The target was a probable bacterial nicotinate-nucleotide adenylyltransferase.

Target sequence: MNKLPIGIFGGTFDPIHLGHIHLATTIYKSCNLQKILLIPCYQSPLRTPPIASAQDRFNMVQLAIKNLPHLDVDNYEIKHHTISYTNDTLEYLRQKNPSTPLALIMGIDAFNKFDEWHKWQRILELAHLIIANRPNHWQTTNEKIIKILAERQVFTPKQLQEKPAGLIYCIDINPLPIAATEIRTLIKQQKDASLLLAKDVWQYINDNKLYTNQ

Starting minibinder: MKKKLKLTLEPVKDASEPDPEFTKIVEKLKKFLEENNDKDLVEMVRDNLQSVLEKKGDDKKYTIKVEEI

The predicted pose of the binder on its target:
């Protein structure tokens, strides 16, 4: 009857770093998820283009998670070589998982603009939302977002197991103070960023000379 | 009640000064861990730091301690 949800964690991962791993692992444990599926984007409609190629970013995610059985990676978005819309990814995942709860993970800043997302209403038919934010930093000024949250919010993660989509769970998480831009800057300056990354990701970056000139 | 944990990087005898950038990153992570006392997070950072030291050959120069406070 109840199934553990699959968490969906989209991102550029340019590169994936320990902050991403910490966030994913914390949500996996706190929300009692089956696993978290990391989905590197090809090109986000709302962001500047990535520095590393889609294939390099996918390879780095694979390396970062290879010994972490609670994490997995899917190449759906990168193999389509088009702008990545979350709705399309969720349609694909729902076809593969007709009845399993799916839980799309996002931060509060993204959620505050969720009503601007491509087919956002359909997204809620395909998945739950898990909204992460720092303690005492919950703020929303968009009346539509406030109404969406009021209609759908649940207060225990077990409730996400009871239906395949449409609920919203909010979780307090302080992220590790690691940013991909910090890592890219260190590498451009020929400085050691290894402590901020999984060891095999650092090796991959060096072997492929990523981020050294851009 | 959860016990508070502190991560410390201590030089072993005659260790040379670490790279300044590495030291800066370690201190940033230590400060964050003190403010966000989560055992799983402390262990993750400790394990990664240990792995980095071993790969650099610095595991003989520094000892990582996790202490209850």
């Amino acid at each position: 009857m109840n199934k553990l949800p699959i968490g969906i964690f989209g991102g550029t991962f340019d590169p994936i770093h320990l902050g991403h791993i910490h966030l994913a692992t914390t949500i996996y444990k706190s929300c009692n998820l089956q696993k978290i599926l990391l989905i590197p984007c090809y090109q986000s409609p709302l962001r500047t283009p990535p520095i590393a190629s889609a294939q390099d970013r996918f390879n780095m995610v694979q390396l970062a998670i290879k010994n972490l059985p609670h994490l997995d990676v899917d190449n759906y978005e990168i193999k389509h070589h088009t702008i990545s819309y979350t709705n399309d990814t969720l349609e694909y995942l729902r076809q593969k998982n007709p009845s399993t709860p799916l839980a799309l993970i996002m931060g509060i800043d993204a959620f505050n603009k969720f009503d601007e997302w491509h087919k956002w209403q359909r997204i809620l038919e395909l998945a739950h939302l898990i909204i992460a934010n720092r303690p005492n930093h919950w703020q929303t000024t968009n009346e539509k977002i406030i109404k969406i949250l009021a209609e759908r919010q649940v207060f225990t993660p077990k409730q996400l197991q009871e239906k395949p989509a449409g609920l919203i769970y909010c979780i307090d998480i302080n992220p590790l103070p690691i940013a991909a831009t910090e890592i890219r800057t260190l590498i451009k300056q020929q400085k050691d960023a290894s402590l901020l990354l999984a060891k095999d990701v650092w090796q991959y970056i060096n072997d492929n000379k990523l981020y050294t000139n851009q | 009640m959860k016990k508070k944990l502190k991560l410390t990087l201590e030089p072993v005898k005659d260790a040379s000064e670490p790279d300044p950038e590495f030291t800066k990153i370690v201190e940033k992570l230590k400060k964050f861990l003190e403010e966000n006392n989560d055992k799983d997070l402390v262990e993750m950072v400790r394990d990664n730091l240990q792995s980095v030291l071993e790969k650099k050959g610095d595991d003989k120069k520094y000892t990582i301690k996790v202490e209850e406070i």

All structures and effects on binding were computed, by predicting each complex and scoring its interface, and none was measured.

The first variant put isoleucine in place of Glu21, methionine in place of Lys28 and tyrosine in place of Phe32, all in the binder's first helix. Glu21 had paired with the target's Lys191, Lys28 with its Glu182, and Phe32 had covered its Asn174–Pro177 loop. The predicted effect was strongly negative. No reliable binding mode emerged, and the three mutations could not be judged separately.

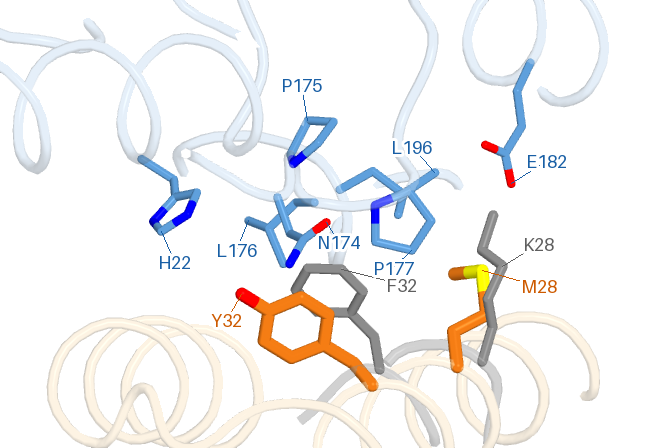
Tyrosine for Phe32 and methionine for Lys28, overlaid on the earlier pose near the target's Asn174–Pro177 and Glu182, with old side chains gray, new ones orange and target residues blue. Dashes in these pictures mark polar contacts in a single prediction; only those that persist from model to model count as bonds in the text.

The starting design, still the incumbent, next received tryptophan in place of Glu21, glutamine in place of Phe22 and glutamate in place of Val45. Phe22 had rested on the target's Leu195, and Val45 had grazed its Leu176. This variant underperformed badly in silico. Its placement was uncertain, perhaps because polar groups now faced two leucines.

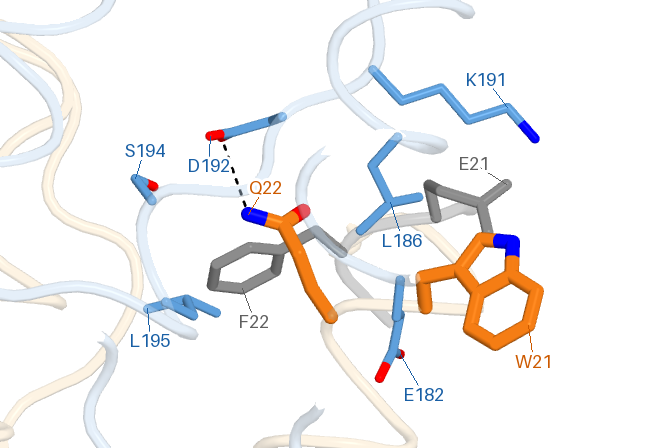
Tryptophan for Glu21 and glutamine for Phe22, near the target's Leu186, Lys191 and Leu195.

In the second helix, tyrosine was tried in place of Leu41, which touched the target's His22 and Leu176, and lysine in place of Asn48, which met its Leu18 and hydrogen-bonded to its Leu195 backbone. The pair was far inferior by the score. No dependable complex was found; both side chains may have been too large for their sites.

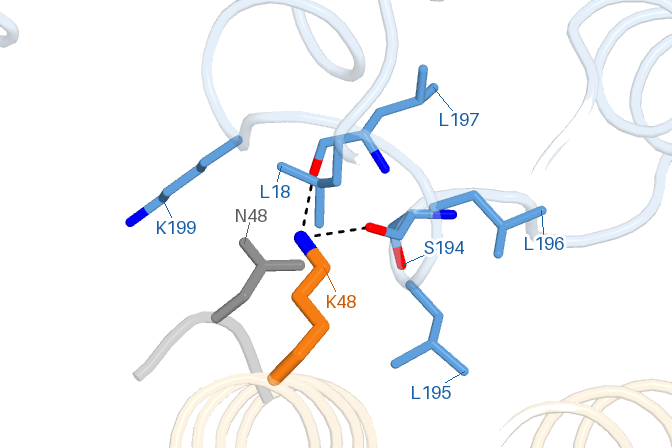
Lysine for Asn48, near the target's Leu18 and Ser194–Leu197.

Isoleucine in place of Glu21 was then combined with arginine in place of the loop-covering Phe32 and tyrosine in place of Met44, a neighbor of the target's His22. The set was predicted to be highly deleterious. Docking was unresolved, and a charge against the largely nonpolar loop was one possible cause.

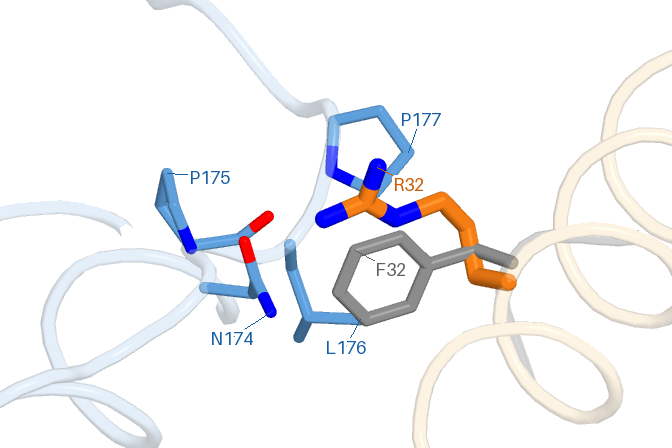
Arginine for Phe32, overlaid on the earlier pose beside the target's Asn174–Pro177.

Another variant carried methionine in place of Phe22, beside the target's Leu195, and isoleucine in place of Asp40, which had formed a salt bridge with the target's Lys29. It outperformed the starting design in silico and became the incumbent. Met22 only brushed Leu195, while Ile40 lay against the target's Leu68. The binder's Phe32 and Asp38 gained contact with the target's His22, although Asn36 and Asn48 lost some interactions. The new hydrophobic contact may have outweighed the salt bridge, but neither mutation was tested alone.

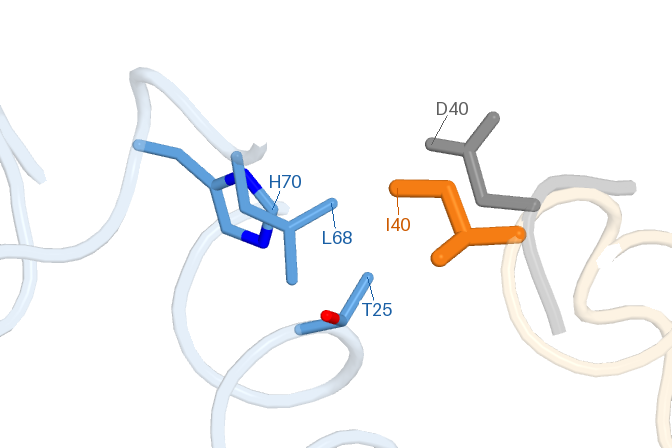
Isoleucine for Asp40 near the target's Thr25, Leu68 and His70, with the old binder overlaid on the new pose.

On this background came tyrosine in place of Lys28, serine in place of Phe32 and glutamine in place of Ser51. The first two original residues shared the target's Pro177, and Ser51 hydrogen-bonded to its Lys199. The variant was greatly inferior by the score. It had no credible pose, plausibly because serine offered little of the phenyl ring's surface.

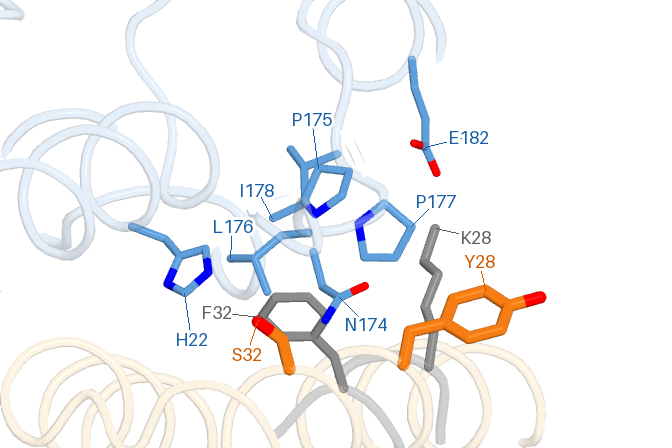
Serine for Phe32 and tyrosine for Lys28, near the target's His22, Asn174–Ile178 and Glu182.

Three binder residues touching the target's His22 were changed together, with isoleucine in place of Phe32, serine in place of Asp38 and lysine in place of Leu41. A large negative effect was predicted. The model could not settle on an interface, which suggested that this cluster was sensitive to disruption.

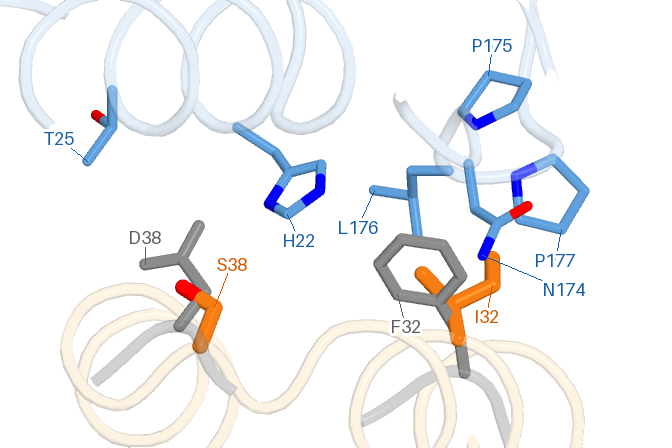
Isoleucine for Phe32 and serine for Asp38, overlaid on the earlier pose near the target's His22 and Asn174–Pro177.

More conservative chemistry followed, with asparagine in place of Asp38, which hydrogen-bonded to the target's His22, and phenylalanine in place of Leu41, which lay against its Leu18, His22 and Leu176. In silico, the pair fell far short of the incumbent. No trustworthy contacts remained to show whether lost charge or added bulk was responsible.

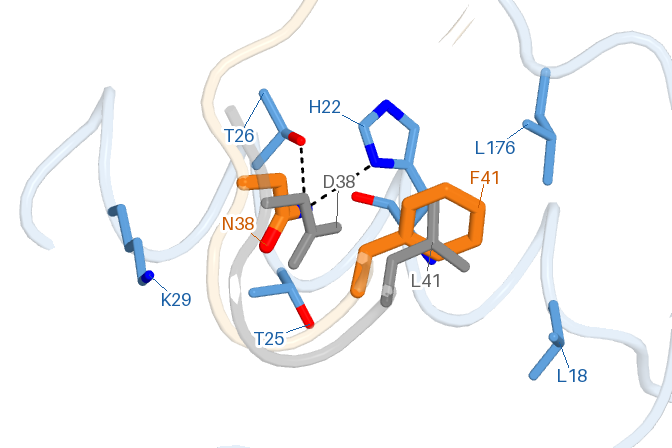
Phenylalanine for Leu41 and asparagine for Asp38, near the target's Leu18, His22 and Leu176.

Glycine in place of Ile25, which contacted the target's Leu195 and Leu196, accompanied tyrosine in place of Lys28, the partner of its Glu182. These mutations were predicted to be severely deleterious. The binding mode became indeterminate; glycine probably removed hydrophobic surface and may have loosened the helix.

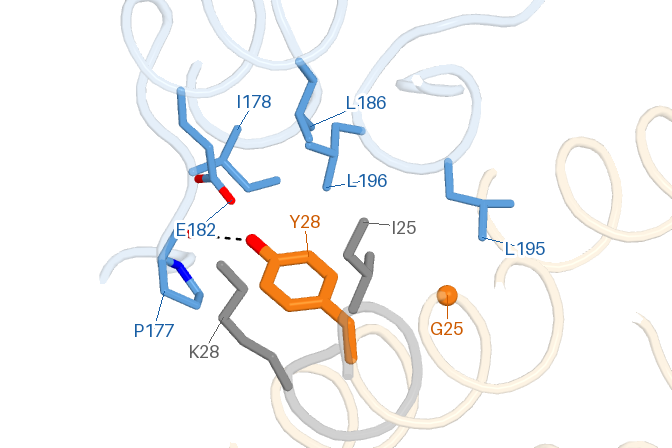
Tyrosine for Lys28 and glycine for Ile25, near the target's Pro177, Glu182, Leu195 and Leu196.

Lysine in place of Leu41 was revisited with leucine in place of Asp47, which had only skimmed the target's Lys199. By the score, the result was much inferior. No convincing arrangement was obtained, consistent with the cost of burying a charge between the target's Leu18 and Leu176.

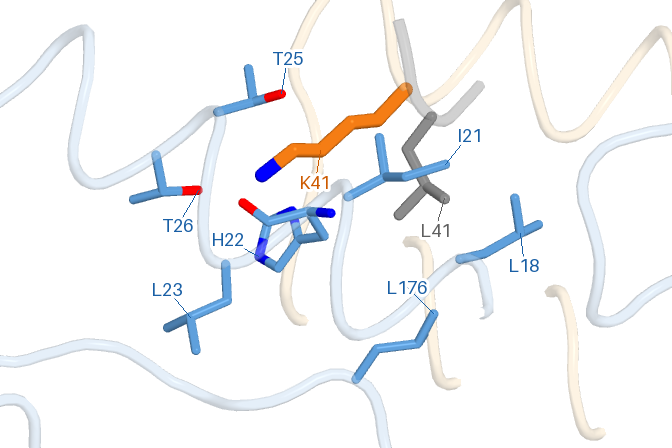
Lysine for Leu41, overlaid on the earlier pose near the target's Leu18, His22 and Leu176.

The next variant had tryptophan in place of Leu29, then touching the target's Leu176, and lysine in place of the peripheral Asp47. It underperformed by a wide margin in silico. The complex was poorly defined, possibly through crowding by the indole or repulsion between the new lysine and the target's Lys199.

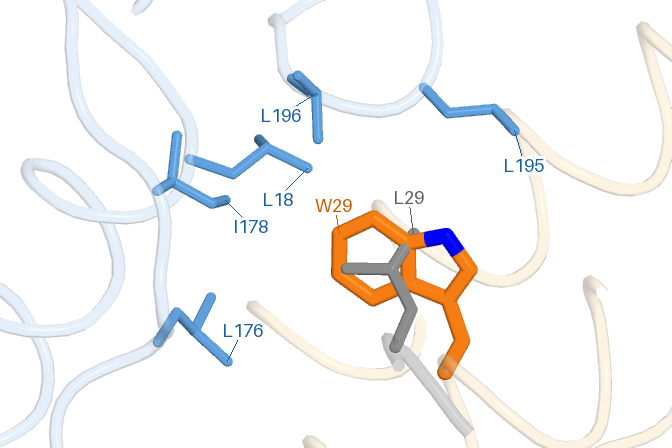
Tryptophan for Leu29, near the target's Leu18, Leu176, Ile178 and Leu196.

Histidine in place of Asn36, a loop residue in slight contact with the target's His22 and Asn174, was paired with phenylalanine in place of Leu41, beside its Leu176. The predicted effect was sharply negative. Again the binder could not be placed reliably, and a second such result with phenylalanine hinted at limited room at position 41.

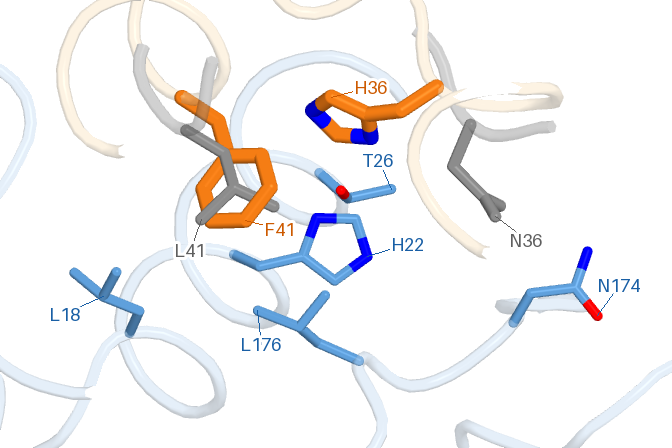
Phenylalanine for Leu41 and histidine for Asn36, near the target's Leu18, His22, Asn174 and Leu176.

Methionine in place of Lys28 returned, now with phenylalanine in place of Leu29. The lysine had engaged the target's Glu182 and Pro177 backbone, and the leucine its Leu176. This variant was superior by the score, and both mutations were kept. Met28 gave up the polar interactions but lay on the target's Pro177 and Ile178, while Phe29 reached its Leu18, Leu176, Ile178 and Leu196. Fuller occupation of this hydrophobic patch probably explained the gain, even though Phe32 left Pro177. Methionine's presence in the first variant cautioned against crediting it alone.

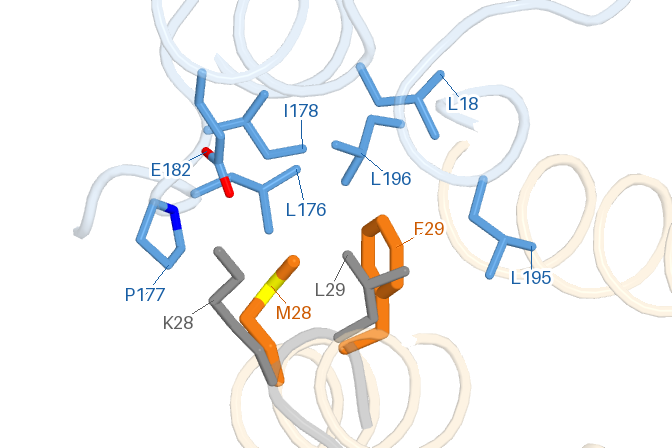
Phenylalanine for Leu29 and methionine for Lys28, near the target's Leu18, Leu176–Ile178 and Leu196.

The new incumbent was given proline in place of Asn48, now hydrogen-bonded to the backbone of the target's Ser194 and Leu197, and tryptophan in place of Ser51, the partner of its Lys199. The combination was predicted to be markedly deleterious. No secure pose resulted; proline lacked asparagine's hydrogen-bonding side chain and may have distorted the helix.

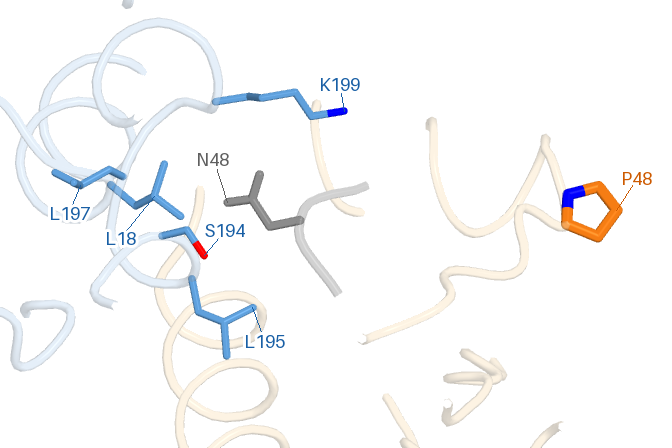
Proline for Asn48, overlaid on the earlier pose near the target's Ser194, Leu195 and Leu197.

Tyrosine in place of Ile25, on the target's Leu195, was tested with methionine in place of Phe32, on its His22 and Asn174–Leu176. The variant heavily underperformed in silico. Tyr25 hydrogen-bonded to the target's Glu182 and touched its Leu195 and Leu196, but Met32 retained only His22 and Leu176. The binder's Phe29 also lost Leu176, Ile178 and Leu196. New contacts from its Glu35 and Asn36 apparently could not offset the poorer hydrophobic packing.

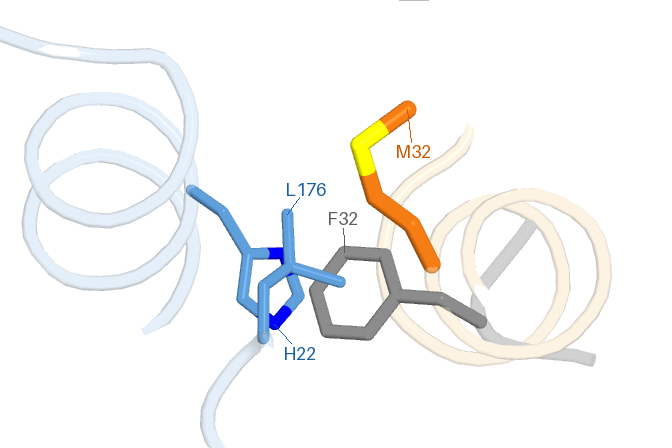
Methionine for Phe32 near the target's His22 and Leu176, with the old binder overlaid on the new pose.

A further variant placed proline in place of Glu17, leucine in place of Glu21 and alanine in place of Val52. Glu17 had no persistent target contact, Glu21 paired with the target's Lys191, and Val52 rested on its Leu195. The predicted effect was positive, and all three were retained. Leu21 met the target's Leu186, Ala52 lightly touched its Asp192 and Ser194, and Pro17 made no lasting contact. Hydrophobic packing may again have compensated for a salt bridge, although isoleucine and tryptophan at position 21 had appeared in much poorer combinations, and the contacts did not explain any role for proline.

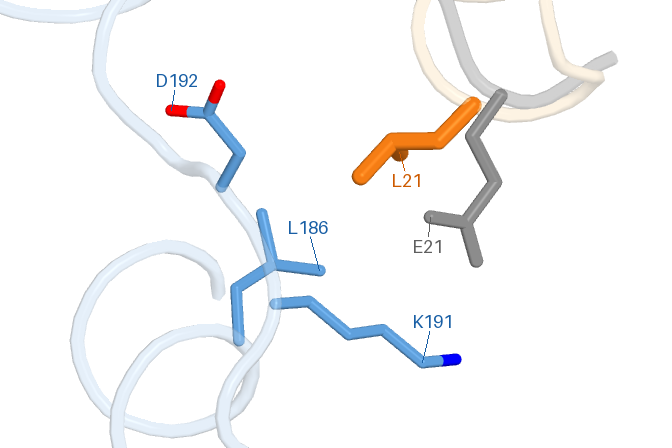
Leucine for Glu21, near the target's Leu186, Lys191 and Asp192.

This variant was the best overall, far superior to the start by the score and with a confidently predicted interface. It carried Pro17, Leu21, Met22, Met28, Phe29, Ile40 and Ala52.

Final sequence: MKKKLKLTLEPVKDASPPDPLMTKIVEMFKKFLEENNDKILVEMVRDNLQSALEKKGDDKKYTIKVEEI

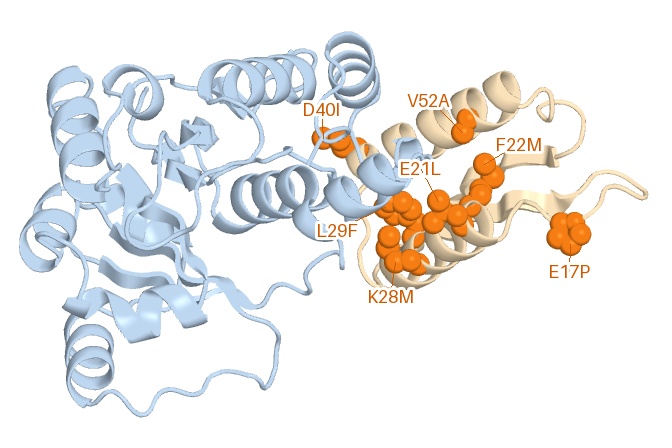
The final complex, with the target pale blue, the binder pale orange and side chains differing from the start as orange spheres.

The predictions favored a close-fitting, mainly hydrophobic binder face. Its center comprised Ile25, Met28, Phe29, Phe32 and Leu41, which together covered the target's Leu18, His22, Asn174–Ile178, Leu195 and Leu196. Around it, the binder's Leu21 met Leu186, Ile40 met Leu68, Met44 met Leu18, Ile21 and Ala198, and Leu49 met Leu195. Short polar side chains supplied hydrogen bonds, from Asp38 to the target's His22, Asn48 to its Ser194 and Leu197 backbone, and Ser51 to its Lys199. The original salt bridges at binder positions 21, 28 and 40 appeared dispensable.

Although no mutation was tested singly, the predictions argued against replacing Phe32, putting charge or an aromatic ring at position 41, using glycine or tyrosine at 25, enlarging 29 to tryptophan, or placing proline or lysine at 48.